The starting design is an antibody Fv with no reliably predicted way of sitting on its target, a DUF1902 domain-containing protein from Pseudomonadota. No binder here has been made or tested; structures and binding effects alike are computed. Numbering is sequential along each chain.

Target: MPTGKMIHVKAIWDDEANVWVAESDDIPGLITEASGWERLMEKLRVLIPELLEANGMLEEGTESEIPFHLLGERRETIHYRAA

Starting design: VH: QVQLVQSGAEVKKPGASVKVSCKAFGYTFTFIEIHWVRQAPGQGLEWVGWIDLDYGETNYAQKFQGRVTMTRDTSISTAYMELSRLRSDDTAVYYCARNLVGAHLLTIWGQGTMVTVSS VL: DIQMTQSPSSVSASVGDRVTIACRASESIPRRLNWYQQRPGKAPQLLIYASNYLASGVPSRFSGSGSGTDFTLTINSLQPEDFATYYCQQGNFRRSTFGGGTKLEIK

Computed backbone of the complex, before any changes:
Amino acid sequence: MPTGKMIHVKAIWDDEANVWVAESDDIPGLITEASGWERLMEKLRVLIPELLEANGMLEEGTESEIPFHLLGERRETIHYRAA
Amino acid sequence: QVQLVQSGAEVKKPGASVKVSCKAFGYTFTFIEIHWVRQAPGQGLEWVGWIDLDYGETNYAQKFQGRVTMTRDTSISTAYMELSRLRSDDTAVYYCARNLVGAHLLTIWGQGTMVTVSS
Amino acid sequence: DIQMTQSPSSVSASVGDRVTIACRASESIPRRLNWYQQRPGKAPQLLIYASNYLASGVPSRFSGSGSGTDFTLTINSLQPEDFATYYCQQGNFRRSTFGGGTKLEIK
């Protein structure tokens, strides 16, 4: 797999469902969610190699290291009263 | 060999409950989602809901909210779907299917369980 | 929930024909559209995922296209084993919805 290409994954916080939703244009079919960042990372560690293999993006005999870049975006509102 | 094996056919009276099981063989992953899909005779596919086998999280179609309960037993890699207050229009084949959100969508289907609801 | 509308509900065609089946979503679902084939008396089987990727073992005469709200499944050079019912499905992580199905019959 690693031919120098970085895999990009974007996670957006869904306020209604209270979960991170992760997708990637680099991995066809990747979409998953988790309520916490660490759980999201656990899911991605399983899903990314499985989807790369299913999509024929892993070379036979390749090392097991698969680098990826995860970017999270979360909008929040602070309730604040000025004195 | 990766497969899902479901419990046998059920015949129930209106008002009863049914519990269908779905056992996974050959899986090594803990992040498995089991979806339940039903099909009434001569009709199309209808999504019922899913359960995450690792954490037990569920999501149900609105139509079934309050009547369906999905559970699992991770020690035997088995998912369950229980449908209560049965009525005749619940007569259908109930399928379980594996879905990892993404490329492992509904690629592995159980053989189906016929549930017949009649007086 | 997202509504999935398939058309036509049935198609009569001959071996060798080119057949196109449409699926429309009630809101945008970029590249999250899957297609399933169901032969009589059998469980459905995944045919196409993420709009245009063929599942393992699916013949190249099948192809998928579309984005946003409009998606198509095309079968080039129809074979006898292709007579079945086809379903589209939106694969939103939280909820899923199937289209009503398209029955492909031999003419």
């Amino acid at each position: 797999m690693p031919t120098g290409k970085m895999i990009h994954v974007k996670a957006i916080w869904d306020d209604e469902a209270n979960v991170w939703v992760a997708e990637s244009d680099d991995i066809p079919g990747l979409i998953t969610e988790a309520s916490g960042w660490e759980r999201l990372m656990e899911k991605l560690r399983v899903l990314i190699p499985e989807l790369l293999e299913a999509n024929g993006m892993l070379e036979e005999g390749t090392e097991s290291e698969i680098p990826f870049h995860l970017l999270g975006e979360r909008r929040e509102t602070i309730h604040y009263r000025a004195a | 060999q990766v497969q899902l094996v479901q419990s046998g056919a059920e015949v129930k009276k209106p008002g009863a409950s049914v519990k269908v099981s779905c056992k996974a063989f050959g899986y090594t992953f803990t992040f498995i989602e089991i979806h339940w899909v039903r099909q009434a005779p001569g009709q199309g596919l209808e999504w019922v809901g899913w359960i995450d086998l690792d954490y037990g999280e569920t999501n149900y179609a609105q139509k079934f909210q309050g009547r369906v309960t999905m559970t699992r037993d991770t020690s035997i890699s088995t998912a369950y779907m229980e449908l209560s207050r049965l009525r005749s229009d619940d007569t259908a084949v109930y399928y379980c299917a594996r879905n990892l959100v993404g490329a492992h969508l509904l690629t592995i289907w159980g053989q189906g369980t016929m549930v017949t609801v009649s007086s | 929930d997202i509504q999935m509308t398939q058309s036509p509900s049935s198609v009569s065609a001959s071996v060798g024909d080119r057949v196109t089946i449409a699926c429309r979503a009630s809101e945008s679902i970029p590249r999250r559209l899957n297609w399933y084939q169901q032969r009589p008396g059998k469980a459905p089987q995944l045919l196409i995922y993420a709009s245009n990727y063929l599942a393992s073992g699916v013949p190249s005469r099948f192809s998928g296209s579309g984005s946003g709200t409009d998606f198509t499944l095309t079968i080039n050079s129809l074979q006898p084993e292709d007579f079945a019912t086809y379903y589209c499905q939106q694969g939103n992580f939280r909820r899923s919805t199937f289209g009503g199905g398209t029955k492909l019959e031999i003419k």

## Round 1: CDR-H3, L1 and L3

Heavy-chain V101S and A103I join light-chain R32G and R94K, at positions without assignable contacts. If tested, this variant should come out behind the parent sequence, meaning the best design so far. Its placement stays uncertain, leaving the loss unexplained.

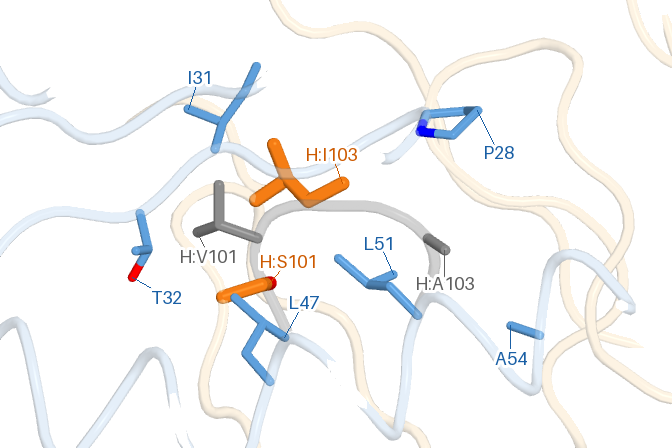
Heavy-chain V101S and A103I (old side chains gray, new orange) with target Ile31, Leu47 and Leu51 (blue). Each close-up shows one of several predicted models, with close polar atoms joined by dashes; the text follows the consensus of the predictions, so the two can differ.

## Round 2: CDR-H2, H3 and L3

Heavy-chain W50N, Y55W and G102L and light-chain F93L also replace residues with unknown partners. Predicted binding is lower. No dependable structure emerges to show why.

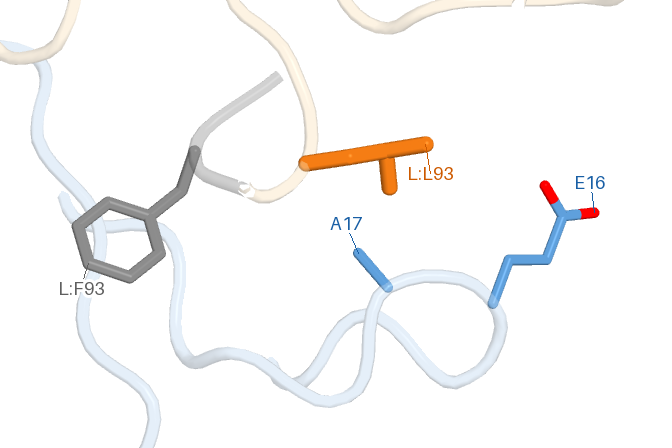
Light-chain F93L with target Glu16 and Ala17, the old binder overlaid on the new pose.

## Round 3: CDR-H3 and L1

Heavy-chain V101S and A103I return, with heavy-chain H104P and light-chain R32Y. Against the still unplaced parent sequence, the set likely loses on predicted binding. There are again no trustworthy contacts to interpret.

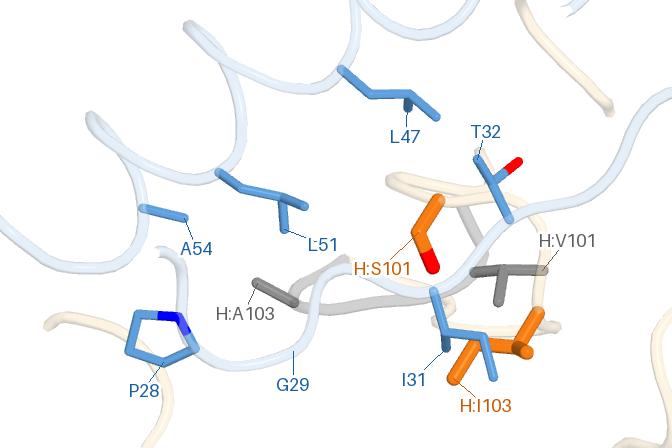
Heavy-chain V101S and A103I with target Gly29, Ile31, Leu47 and Leu51.

## Round 4: Heavy-chain 54

Heavy-chain D54Y swaps an acid with no known partner for an aromatic ring. The variant shows essentially unchanged predicted binding and no settled pose, so the starting design stays.

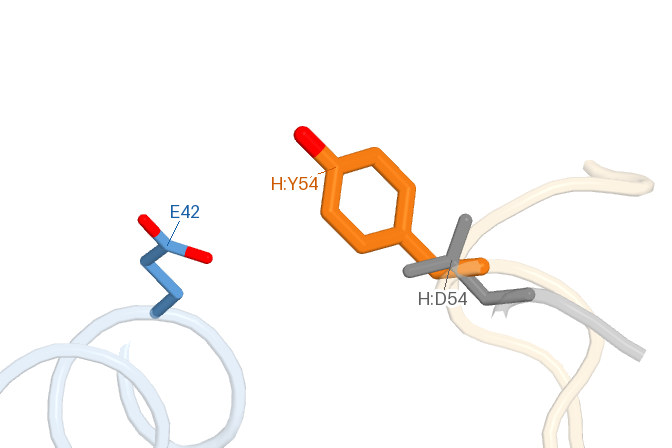
Heavy-chain D54Y with target Glu42.

## Round 5: CDR-H1, L2 and L3

Heavy-chain F31M and I32H accompany light-chain A55L and F93L, with the old contacts undefined. If tested, this variant is expected to come out ahead, and it becomes the parent sequence.

A pose now emerges. Heavy-chain Met31 lies along a target helix at Arg39, Glu42, Lys43 and Val46, and heavy-chain His32 hydrogen-bonds to target Glu50. Light-chain Leu55 and Leu93 meet target Ala54 and Val21, respectively. Flexible methionine plausibly suits the carbon stems of charged residues, while histidine offers a donor that isoleucine lacks, but no mutation can be credited alone.

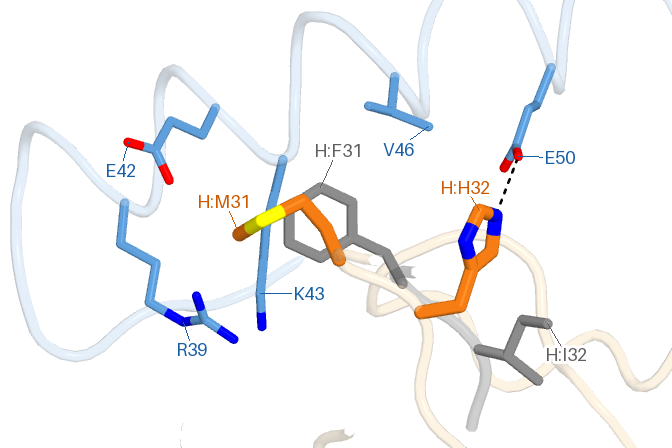
Heavy-chain F31M and I32H with target Arg39, Glu42, Lys43, Val46 and Glu50.

## Round 6: Four loops

Heavy-chain H32F, D54E and V101W come with light-chain L93K. The old histidine bonds to target Glu50, and the aspartate pairs with target Arg39 near the like-charged Glu42. The valine rests on target Lys43 and Val46, its backbone bonding to Glu50, and the leucine touches target Val21.

Computed binding is lower, and the pose becomes uncertain. Losing histidine's donor and adding bulky tryptophan are possible causes.

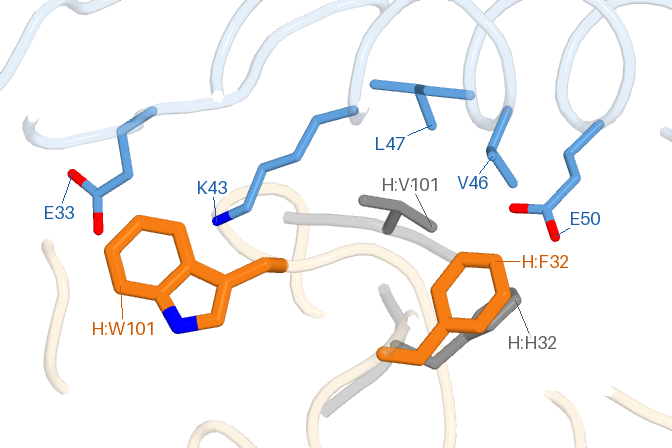
Heavy-chain V101W and H32F overlaid on the earlier pose, with target Lys43, Val46 and Glu50.

## Round 7: CDR-H3 and L3

Heavy-chain V101T and L105M alter that valine and a leucine grazing target Leu51. Light-chain L93F and R94K alter the contact with target Val21 and a salt bridge to target Glu33. Against the parent sequence, they likely lose on modelled binding. The variant cannot be placed reliably, so the cause is unclear.

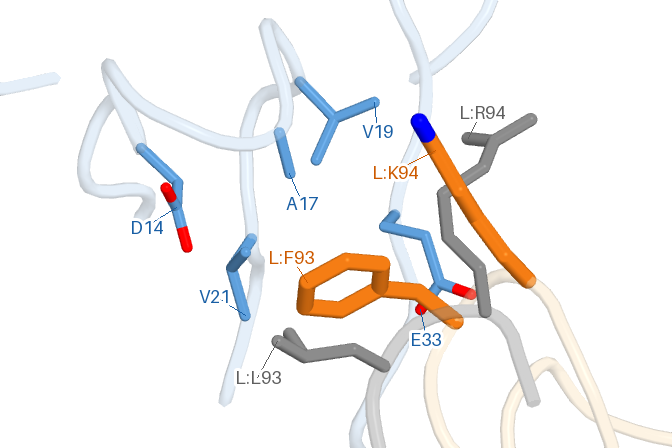
Light-chain L93F and R94K with target Ala17, Val21 and Glu33.

## Round 8: Heavy-chain 103

Heavy-chain A103I enlarges a residue that only brushes target Ile31 and Leu47. The variant shows reduced predicted binding and loses its defined pose. A branched side chain may not fit the loop as it currently sits.

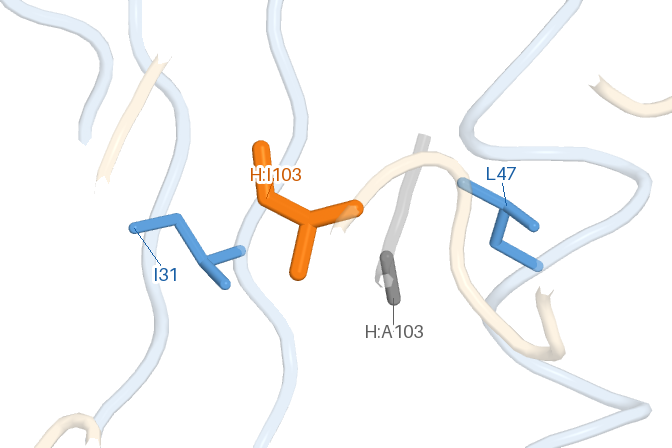
Heavy-chain A103I with target Ile31 and Leu47.

## Round 9: Heavy-chain 54

Heavy-chain D54Y now replaces an aspartate salt-bridged to target Arg39 and close to target Glu42. If tested, it should come out about level with the parent sequence, which is kept.

The tyrosine leans on target Arg39, which gains a hydrogen bond from the heavy-chain Thr30 backbone but loses heavy-chain Met31 packing and its bridge to heavy-chain Asp52. New contacts and relief of charge repulsion may offset the lost ion pairs.

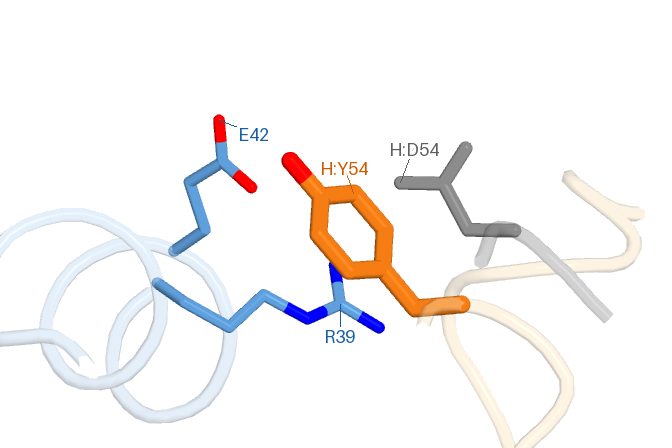
Heavy-chain D54Y with target Arg39 and Glu42.

## Round 10: Heavy-chain 105

Heavy-chain L105Q puts an amide where leucine skims target Leu51. Predicted binding is lower. Glutamine bonds to the target Gly29 backbone, but heavy-chain Val101 loses its bond to target Glu50 and light-chain Leu55 leaves target Ala54. The new bond apparently does not repay that disturbance.

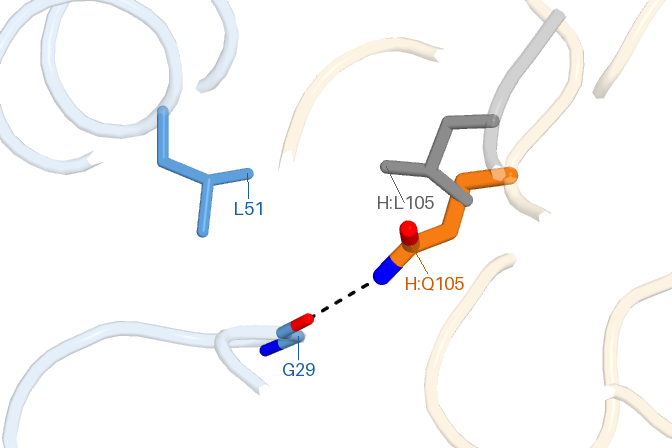
Heavy-chain L105Q with target Gly29 and Leu51.

## Round 11: CDR-H2 and H3

Heavy-chain D54Y, V101S, A103I and L105M are combined. On the target, the old aspartate pairs with Arg39, the valine meets Lys43, Val46 and Glu50, and the other two lightly touch Ile31, Leu47 and Leu51. The set likely wins on predicted binding and becomes the parent sequence.

Heavy-chain Ser101 and Ile103 form backbone-to-backbone hydrogen bonds with target Ile31, a strand residue, and the serine also bonds to the backbone of target Leu47 and Leu51. Heavy-chain Tyr54, Ile103 and Met105 rest against target Arg39, Glu33 and Gly29, respectively. Reseating CDR-H3 against the strand probably helps. Context evidently matters: A103I loses alone, and with V101S in rounds 1 and 3.

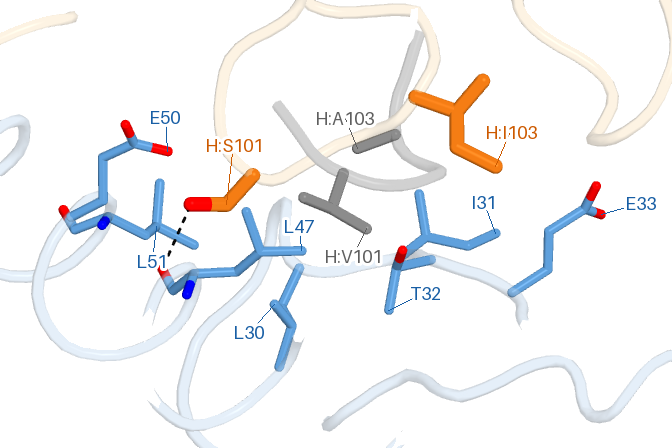
Heavy-chain V101S and A103I with target Ile31, Glu33, Leu47 and Leu51, the old binder overlaid on the new pose.

## Round 12: CDR-H2 and H3

The mutations are heavy-chain Y55H, L100M, S101P and I103V. The old tyrosine bonds to target Ser35 and Gly36, the leucine touches target Glu50, and the other two hold target Ile31. The variant shows sharply reduced predicted binding.

Histidine sits by target Arg39 instead, methionine touches target Glu50 and Leu51, and proline and valine make only glancing contacts. Both bonds to target Ile31 disappear. Proline's lack of a backbone NH may contribute.

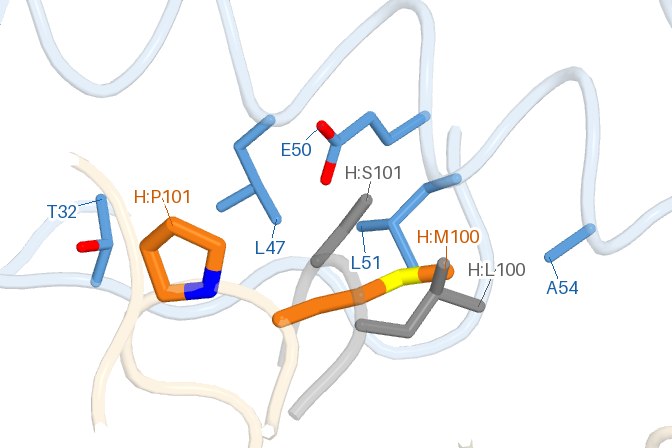
Heavy-chain S101P and L100M with target Leu47, Glu50 and Leu51, the old binder overlaid on the new pose.

## Round 13: CDR-H1, H2 and L3

Heavy-chain H32Y, Y54D and Y55D and light-chain R94K change partners of target Glu50, Arg39, Ser35 and Glu33, respectively. If tested, the variant should come out far behind the parent sequence.

Heavy-chain Tyr32 and Asp54 keep those partners, but heavy-chain Asp55 finds no stable contact, and light-chain Lys94 forms no salt bridge. Heavy-chain Glu57 approaches target Glu33, and heavy-chain Ser101 loses its backbone pairing. Lost anchors and acid repulsion probably compound each other.

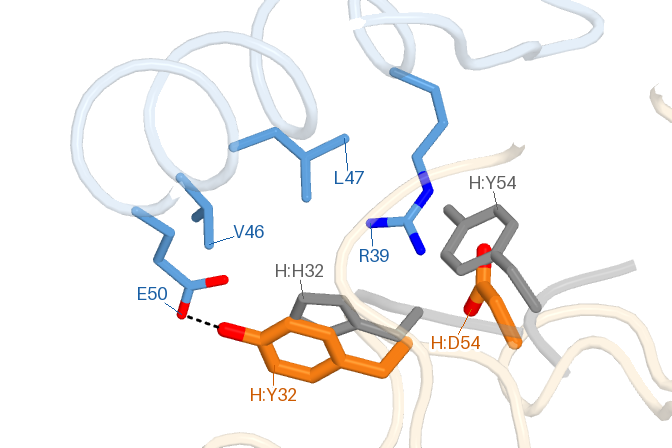
Heavy-chain H32Y and Y54D with target Arg39, Leu47 and Glu50.

## Round 14: CDR-H3 and the light chain

Heavy-chain S101R accompanies light-chain Y49Q, S56V and R94V. The old residues bond to target Ile31, Asn55, Ala54 and Glu33, respectively. Modelled binding is much lower, with no dependable pose. Arginine may be too large for serine's site, though the light-chain changes could matter as much.

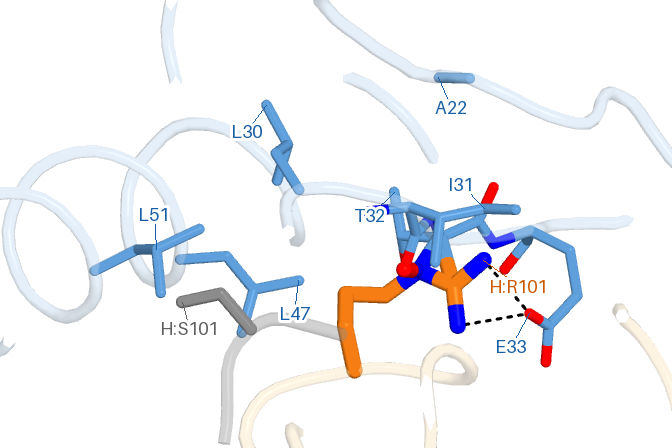
Heavy-chain S101R with target Ile31, Leu47 and Leu51.

## Round 15: Four loops

Heavy-chain M31L, Y54D and I103L alter contacts with the target's Arg39–Val46 stretch, Ile31 and Glu33. Light-chain L93F replaces a leucine on target Val21 and Ile31. Against the parent sequence, the set likely loses on predicted binding.

Heavy-chain Asp54 bridges to target Arg39, but heavy-chain Leu31 misses that arginine, and heavy-chain Leu103 keeps its backbone bond while leaving target Glu33. The phenylalanine makes only faint contact, and heavy-chain Tyr55 loses its hydrogen bonds. Several small misfits may add up.

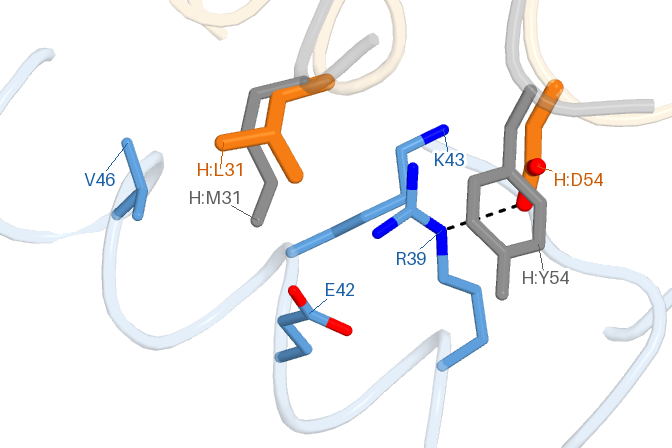
Heavy-chain M31L and Y54D with target Arg39, Glu42, Lys43 and Val46.

## Round 16: Light-chain 54

Light-chain L54V shortens a residue that just reaches target Asn55. The variant shows about the same predicted binding and is not kept. Valine has no lasting contact, while light-chain Tyr49 picks up target Pro28. The position seems peripheral.

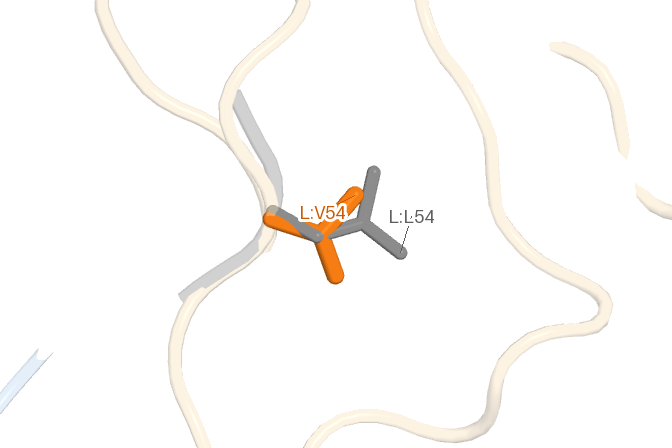
Light-chain L54V, with no target residue near enough to draw.

## Round 17: Heavy-chain 104

Heavy-chain H104G removes a side chain with no consistent target contact. If tested, it is expected to come out ahead, and it becomes the parent sequence.

Glycine has no regular partner either. However, heavy-chain Leu100 gains target Leu47 and Leu51, and heavy-chain Ser101 bonds to the target Gly29 backbone, while heavy-chain Met31 and His32 shed some packing. Glycine's flexibility or small size may let its neighbors settle.

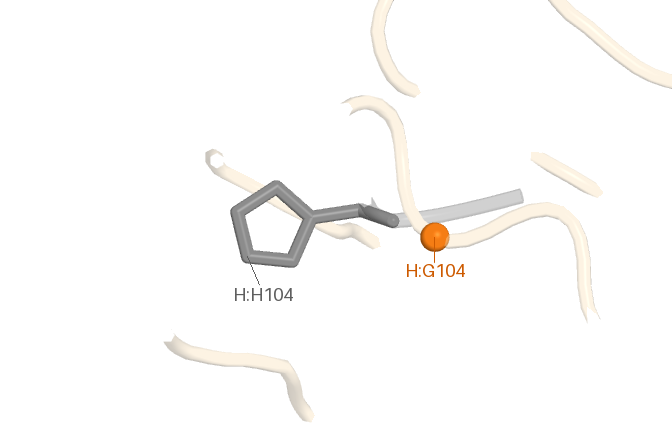
Heavy-chain H104G, with no target residue near enough to draw.

## Round 18: Heavy-chain 100

Heavy-chain L100F enlarges the leucine lying against target Leu47, Glu50 and Leu51. Predicted binding is much lower.

The ring trades target Leu47 for Ala54. Heavy-chain Arg98 loses its bridge to target Glu50, heavy-chain Ser101 its bond to target Ile31, and heavy-chain Tyr55 its contact with target Arg39. The extra bulk probably displaces the loop.

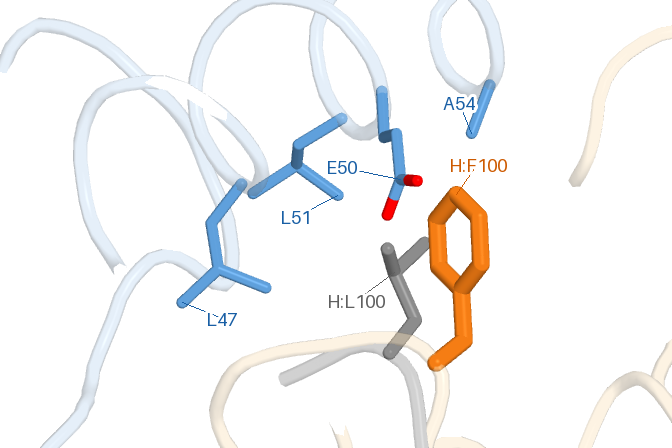
Heavy-chain L100F with target Leu47, Glu50, Leu51 and Ala54.

## What the predictions favor

The best design comes from round 17. It carries heavy-chain F31M, I32H, D54Y, V101S, A103I, H104G and L105M, plus light-chain A55L and F93L. It is predicted to bind far better than the start, with a moderately confident interface.

Final design: VH: QVQLVQSGAEVKKPGASVKVSCKAFGYTFTMHEIHWVRQAPGQGLEWVGWIDLYYGETNYAQKFQGRVTMTRDTSISTAYMELSRLRSDDTAVYYCARNLSGIGMLTIWGQGTMVTVSS VL: DIQMTQSPSSVSASVGDRVTIACRASESIPRRLNWYQQRPGKAPQLLIYASNYLLSGVPSRFSGSGSGTDFTLTINSLQPEDFATYYCQQGNLRRSTFGGGTKLEIK

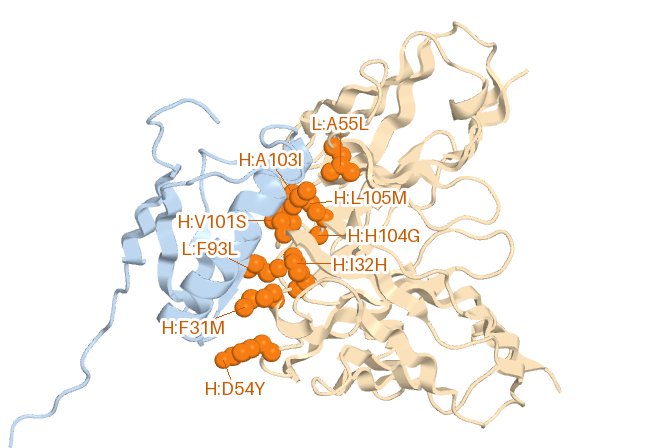
The final complex, target pale blue and binder pale orange, with side chains that differ from the start as orange spheres.

The predictions favor a CDR-H3 that hydrogen-bonds to the target backbone at Gly29 and Ile31 while covering target Leu47 and Leu51. In the heavy chain, that means leucine at 100, small Ser101 and Gly102 to make the bonds, glycine at 104, and nonpolar Ile103 and Met105. Of the retained mutations, only H104G shows a benefit alone.

Along the target helix, the favored heavy-chain residues are flexible Met31, aromatic Tyr54 and Tyr55 around target Arg39, acidic Glu33 opposite target Lys43, and the donors His32 and Arg98 at target Glu50. Heavy-chain Tyr55 also bonds to target Ser35. Light-chain Arg32 and Arg94 pair with target Glu23 and Glu33, light-chain Leu93 covers the strands, and light-chain Tyr49, Leu55 and Ser56 hold target Ala54 and Asn55.

The predictions disfavor heavy-chain Phe100, Gln105, and Ile103 without its accompanying mutations. With less certainty, because they appear only in combinations, they also argue against proline or bulky residues at heavy-chain 101, replacing heavy-chain Tyr55, and giving up light-chain Arg94.